Changing a minibinder against SpoVG

The target is the putative septation protein SpoVG from Oscillospiraceae, possibly a single domain of it.

Target sequence: MEITDIKVKPLQGYPRLKAIVSITLDDQLIINDIRLIETGNKTVIDFPKDTFARIHNKESFVPVPELRKTLEATAVRAYQESIGGQKNV

Starting binder: SNAGEKKLSEKELKALLKRAEALLEKIKAQKKKGKVSKKDAKEFIDIIKKLAANPHDKLQQYEFEAMAVELFN

A model of the two together, with the target as the first chain:
Amino acid sequence: MEITDIKVKPLQGYPRLKAIVSITLDDQLIINDIRLIETGNKTVIDFPKDTFARIHNKESFVPVPELRKTLEATAVRAYQESIGGQKNV
Amino acid sequence: SNAGEKKLSEKELKALLKRAEALLEKIKAQKKKGKVSKKDAKEFIDIIKKLAANPHDKLQQYEFEAMAVELFN
Repeated sequence: MEITDIKVKPLQGYPRLKAIVSITLDDQLIINDIRLIETGNKTVIDFPKDTFARIHNKESFVPVPELRKTLEATAVRAYQESIGGQKNV
Repeated sequence: SNAGEKKLSEKELKALLKRAEALLEKIKAQKKKGKVSKKDAKEFIDIIKKLAANPHDKLQQYEFEAMAVELFN
């Protein structure tokens, strides 16, 4: 399973919520509304919750640990490029 | 609606948010010392659930939920 696209919408005005992310897997599945969250020393992703999942404090999509790690690293890199690299050049 | 099950006044929202921020800082300090109060953690999560369940714009809801994500990461 490969990440075949990633889109990052940077946000301002929220202490922890830094971006909304959409990820495409194998050019076949798009997961929208992923949250990029800064938690002090780390930046992590949080997957969408529908109403039922939110009430039960669960994500609606649960990547296996290795995929989650890859998704986070990719999303963090894309976010940093969207806000930092462009300003320096 | 005055039925009011999930709807919080602006004053109630600000008070809950202020308490949640204070608890988050307190629990983070507890984690650094290696002993987290289970009572404080439960109170914090209960407050986040109230904040996130209240009607408001979607991004603000995500920010409240992000406070809980910060606690566990």

All structures and binding effects here are computed estimates that still await experimental confirmation.

1. Does the variant with K6E and V69Y bind less well than the running best, the starting binder? Prediction: no, about as well. Loop position 6 has no steady target contact with either charge. In helix 3, V69 rests against target I37 and D46, while the larger tyrosine meets target V44 instead, apparently an even trade. Neither change is kept.

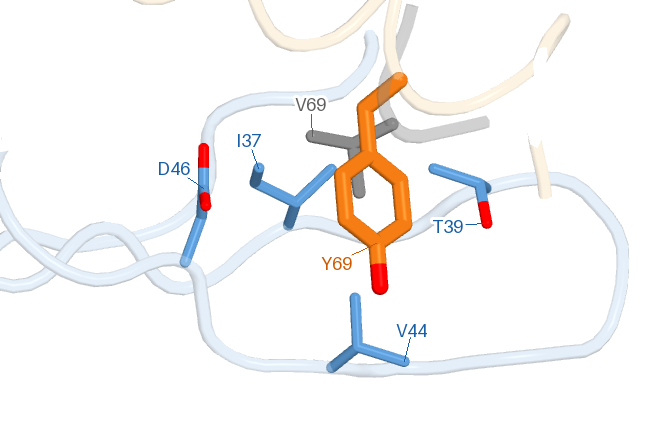
V69Y with target I37, T39, V44 and D46, showing the old side chain in gray, the new in orange and target residues in blue. Throughout, dashed lines are the polar contacts of just the one model drawn; the text counts only contacts that most of the models share.

2. Had the binder carried L24I, D57S, E65R and A66N, would it hold on more firmly? Prediction: no, far less firmly, with no reliable bound arrangement. L24 and D57 only graze the target. In helix 3, E65 forms a salt bridge with target R35, and A66 fits against target R16 and I37. Arginine could repel R35 and asparagine could crowd the small alanine site, but neither is tested alone.

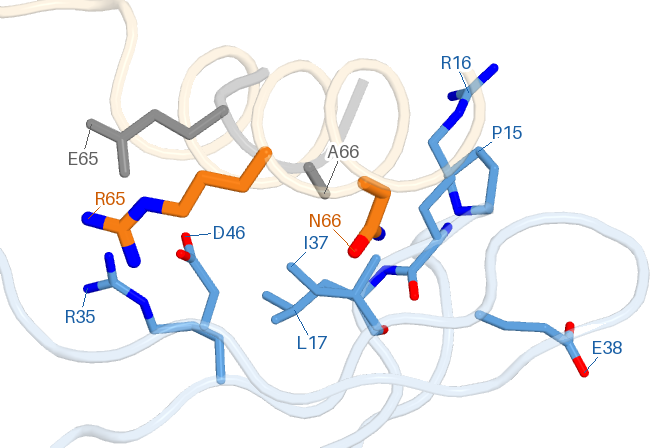
E65R and A66N, laid onto the earlier pose, near target R16, R35, I37 and D46.

3. What happens to affinity when M67K is introduced? Prediction: it falls sharply, and no dependable pose emerges. M67, in helix 3, lies against target R16. Methionine can cover the hydrocarbon part of an arginine without adding charge, whereas lysine probably sets one positive group against another.

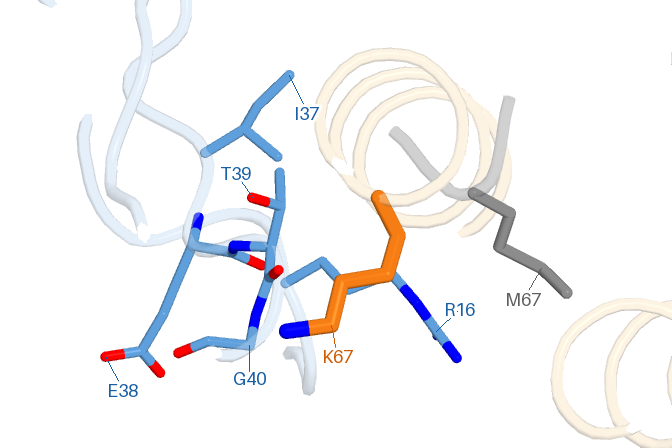
M67K, laid onto the earlier pose, near target R16, I37 and T39.

4. Do Q60F and M67W improve complementarity at the interface? Prediction: no, binding worsens greatly, and the binder's placement becomes uncertain. Q60, in helix 3, only brushes target Y14. Tryptophan adds no charge at 67, but its rigid rings may fit against target R16 less well than flexible methionine. The new phenylalanine could also be responsible.

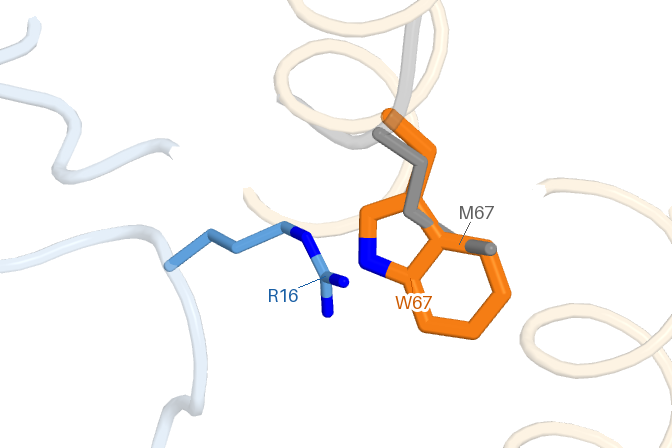
M67W beside target R16.

5. Does Q60V strengthen or weaken the complex? Prediction: neither. Valine skims target Y14 as glutamine does, and binder E21 gains some packing against target R16. Position 60 evidently does not need a polar side chain, though the change is not carried forward.

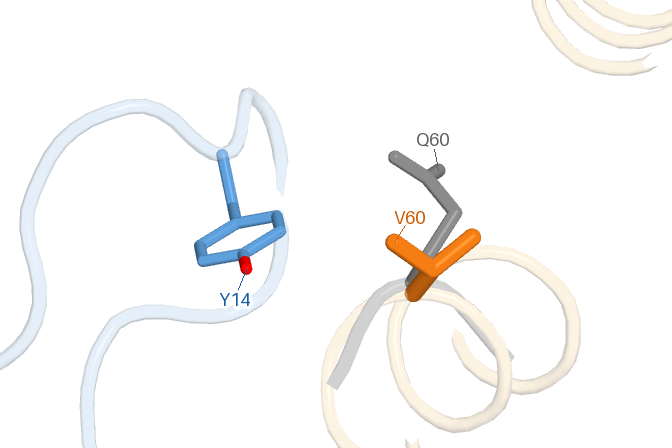
Q60V beside target Y14.

6. Could N73I cost the binder some of its grip? Prediction: yes, much of it, leaving no convincing pose. N73, the binder's last residue, hydrogen-bonds through its backbone to target K42. Isoleucine has the same backbone atoms, so that contact alone does not explain the loss.

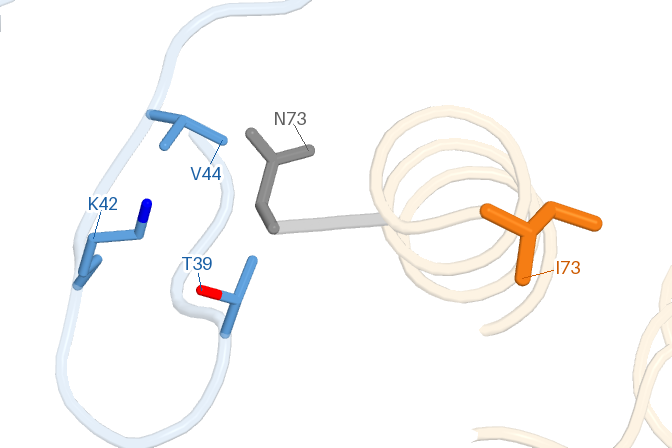
N73I, laid onto the earlier pose, near target T39, K42 and V44.

7. Does the L59M variant bind less well than the running best? Prediction: no, about as well. L59, in helix 3, sits in a hydrophobic patch formed by target L11, Y14, L17 and I20. Methionine, also nonpolar and similar in size, reaches the same residues. Leucine stays.

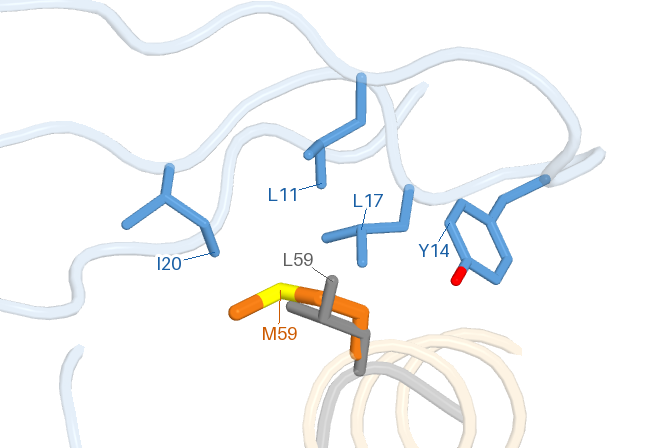
L59M among target L11, Y14, L17 and I20.

8. Would the binder hold on more firmly with E21V, A52D, L59Q and Y62I? Prediction: no, much less firmly, without a credible pose. Valine cannot keep the salt bridge from E21, in helix 1, to target R16, and glutamine brings a polar group to the hydrophobic patch. Y62, in helix 3, lies against target L17, I20, D33 and R35 and hydrogen-bonds to D33, which isoleucine's side chain cannot do. A52 hardly reaches target R54. Several of these changes could contribute.

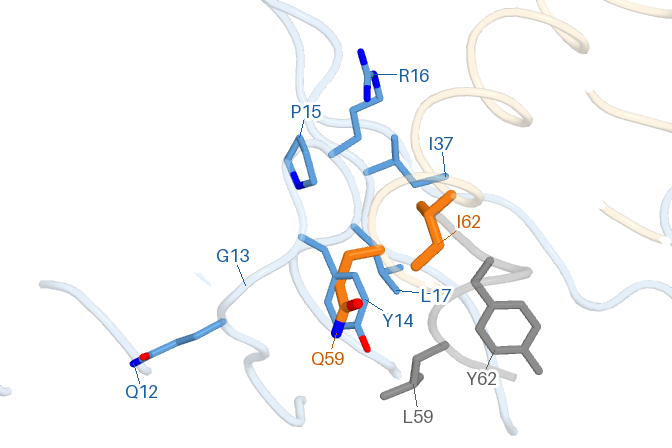
L59Q and Y62I, laid onto the earlier pose, near target Y14, R16, L17 and I37.

9. What does A52T do to affinity? Prediction: affinity holds roughly steady. Both alanine and threonine make only glancing contact with target R54, so this edge of helix 2 seems to have room for a small polar group. The change is dropped.

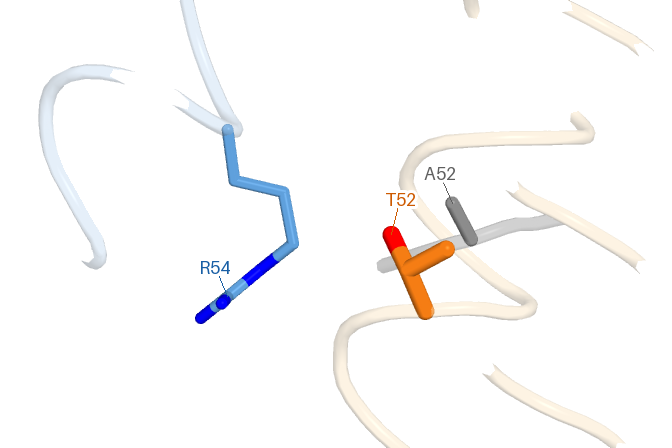
A52T beside target R54.

10. Do E21R and E63D give a better fit to the target? Prediction: no, binding worsens markedly, and no pose can be trusted. Both glutamates form salt bridges with target R16. E63, in helix 3, also lies against target Y14, P15 and R16 and hydrogen-bonds to the backbone of R16 and L17. Aspartate keeps the charge but may fall short of that loop, while arginine at 21 could repel R16. Their effects cannot be separated.

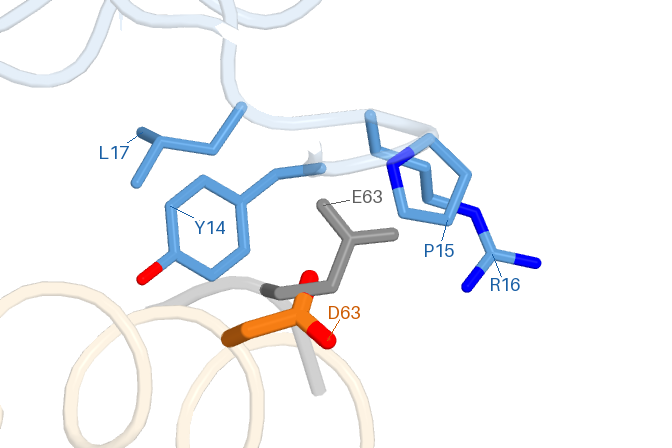
E63D beside target Y14, P15, R16 and L17.

11. Does E63A alone strengthen or weaken the complex? Prediction: it weakens it severely, leaving the binder without a reliable placement. Alanine has no carboxylate to pair with target R16 or accept hydrogen bonds from the loop's backbone. This isolated change suggests that E63 is an anchor.

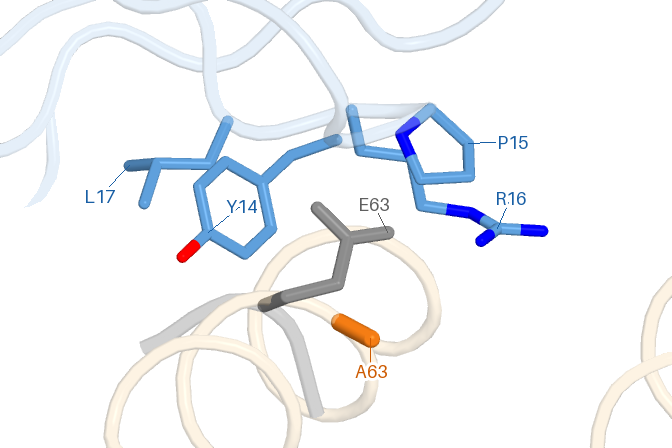
E63A, laid onto the earlier pose, near target Y14, P15, R16 and L17.

12. Could K49E loosen the binder's grip? Prediction: no, the grip tightens. Position 49, in helix 2, makes no steady target contact before or after, so direct contacts do not explain the gain. Reversing the charge might alter longer-range electrostatics or the binder's own helices. This variant becomes the running best.

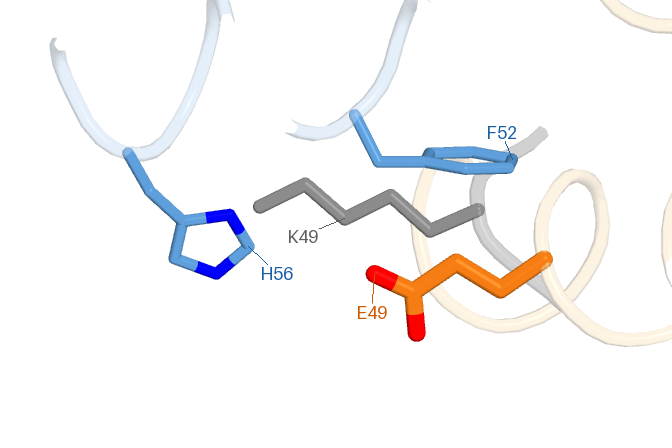
K49E with target F52 and H56.

13. Does the variant with E21Q, L59F, Y62H and E63V bind less well than the running best? Prediction: yes, far less well, with no dependable pose. It removes two negative partners of target R16, enlarges the residue in the hydrophobic patch, and shrinks the ring against target L17, I20 and R35. Given E63A, losing that glutamate might suffice, but the share of each change is unknown. K49E remains the only change kept.

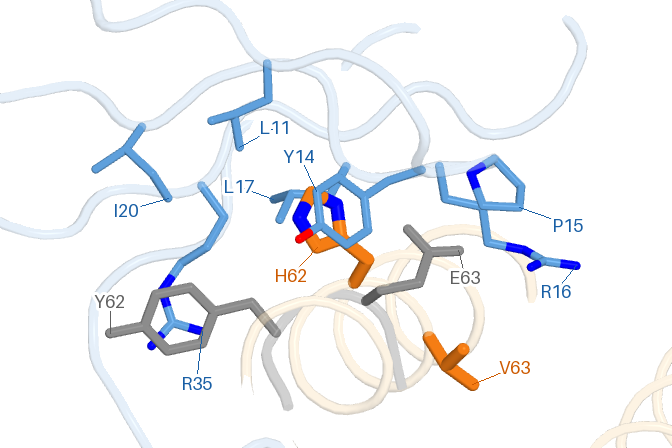
Y62H and E63V, laid onto the earlier pose, near target R16, L17, I20 and R35.

14. Had the binder carried L13K, I27V, I45L and K58R, would it hold on more firmly? Prediction: yes, more firmly. Positions 13 and 27 in helix 1 and 58 in helix 3 have no steady target contact in either version. In helix 2, I45 touches target I55, and leucine gives up that contact. These contacts do not account for the gain, and no single change can be credited. All four join the running best.

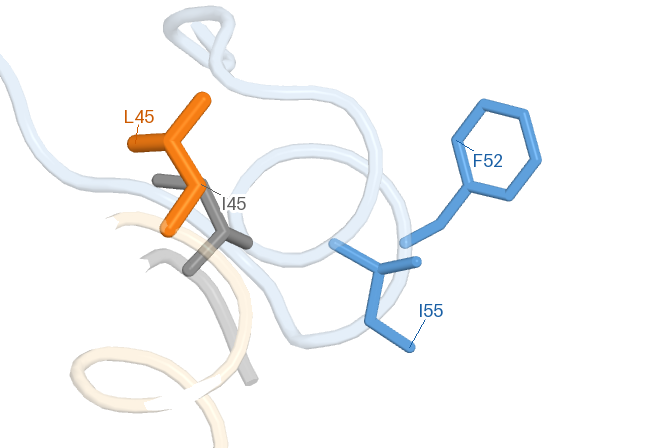
I45L with target F52 and I55.

15. What happens to affinity when A68V and V69I are introduced? Prediction: it rises. Position 68, in helix 3, stays clear of the target, while isoleucine at 69 keeps valine's contact with target D46 but loses I37. The pose also shifts: in helix 1, binder E12, A15 and L16 now settle against target T51, I55 and R54, respectively. Binder E21 loses its salt bridge to target R16, and binder E65 loses those to target R35 and R54. The new packing may outweigh these losses. Both changes are carried forward.

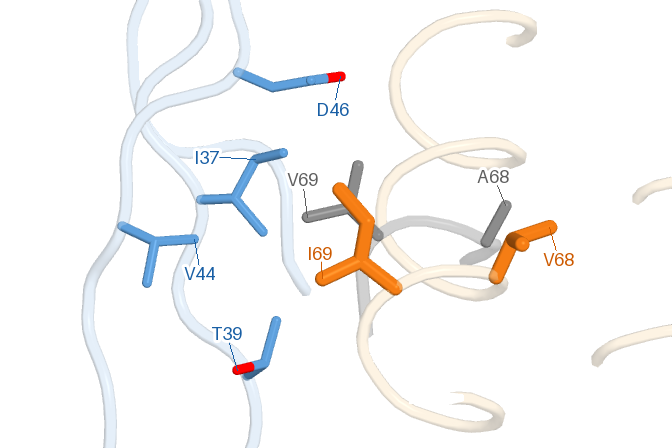
V69I and A68V with target I37, T39, V44 and D46.

16. Do K13L, V27I, E49K and H56D improve complementarity? Prediction: no, binding worsens greatly. Three undo earlier changes, H56D alters a loop, and none of these positions steadily touches the target before or after. Yet the new packing by binder E12, A15 and L16 disappears. The salt bridges from binder E21 to target R16 and from binder E65 to target R35 return, with E65 also near the like-charged target D46. The effect seems indirect, and the changes are discarded.

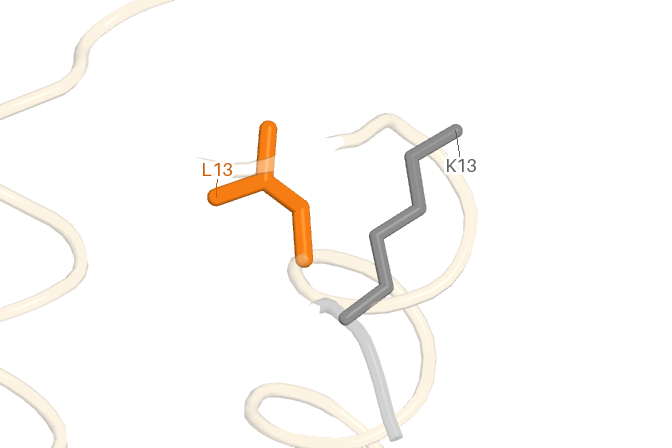
K13L, with the old binder laid onto the new pose and no target residue close enough to draw.

17. Do A29E and A52V strengthen or weaken the complex? Prediction: they weaken it greatly. Neither position 29 in helix 1 nor 52 in helix 2 has a steady target contact with either side chain, but binder L16 loses its packing on target R54. The larger residues might disturb how the helices sit together, though the contacts hardly explain so large a drop. Neither is kept.

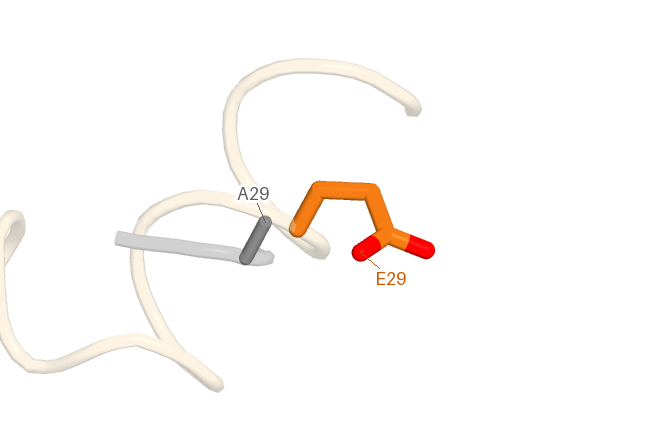
A29E, with no target residue close enough to draw.

The best design overall is variant 15, carrying L13K, I27V, I45L, K49E, K58R, A68V and V69I. It is predicted to bind far better than the starting binder, with a confidently modelled interface.

Final binder: SNAGEKKLSEKEKKALLKRAEALLEKVKAQKKKGKVSKKDAKEFLDIIEKLAANPHDRLQQYEFEAMVIELFN

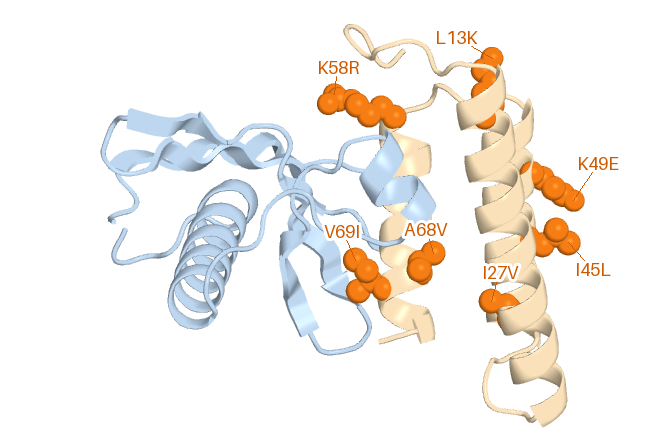
The final complex, with the target pale blue, the binder pale orange and side chains that differ from the start as orange spheres.

What does this target want from a binder? The predictions favor a helix that surrounds target R16 with acidic and nonpolar side chains: glutamate at 63, which also bonds to the loop's backbone, glutamate at 70, small alanine at 66 and flexible methionine at 67. In the final model, binder E43 also pairs with R16. The target's hydrophobic patch takes leucine or methionine at 59, with binder Y62 alongside, bonding to target D33, which binder R58 now pairs with too.

The predictions also favor helix 1 lying against target T51, R54 and I55 through binder E12, A15, L16 and R19, an arrangement that arrives with V68 and I69 and seems sensitive to changes away from the interface. They argue against stripping the carboxylate from 63, putting lysine at 67 or replacing N73 with isoleucine, and for caution with any change that might move helix 1.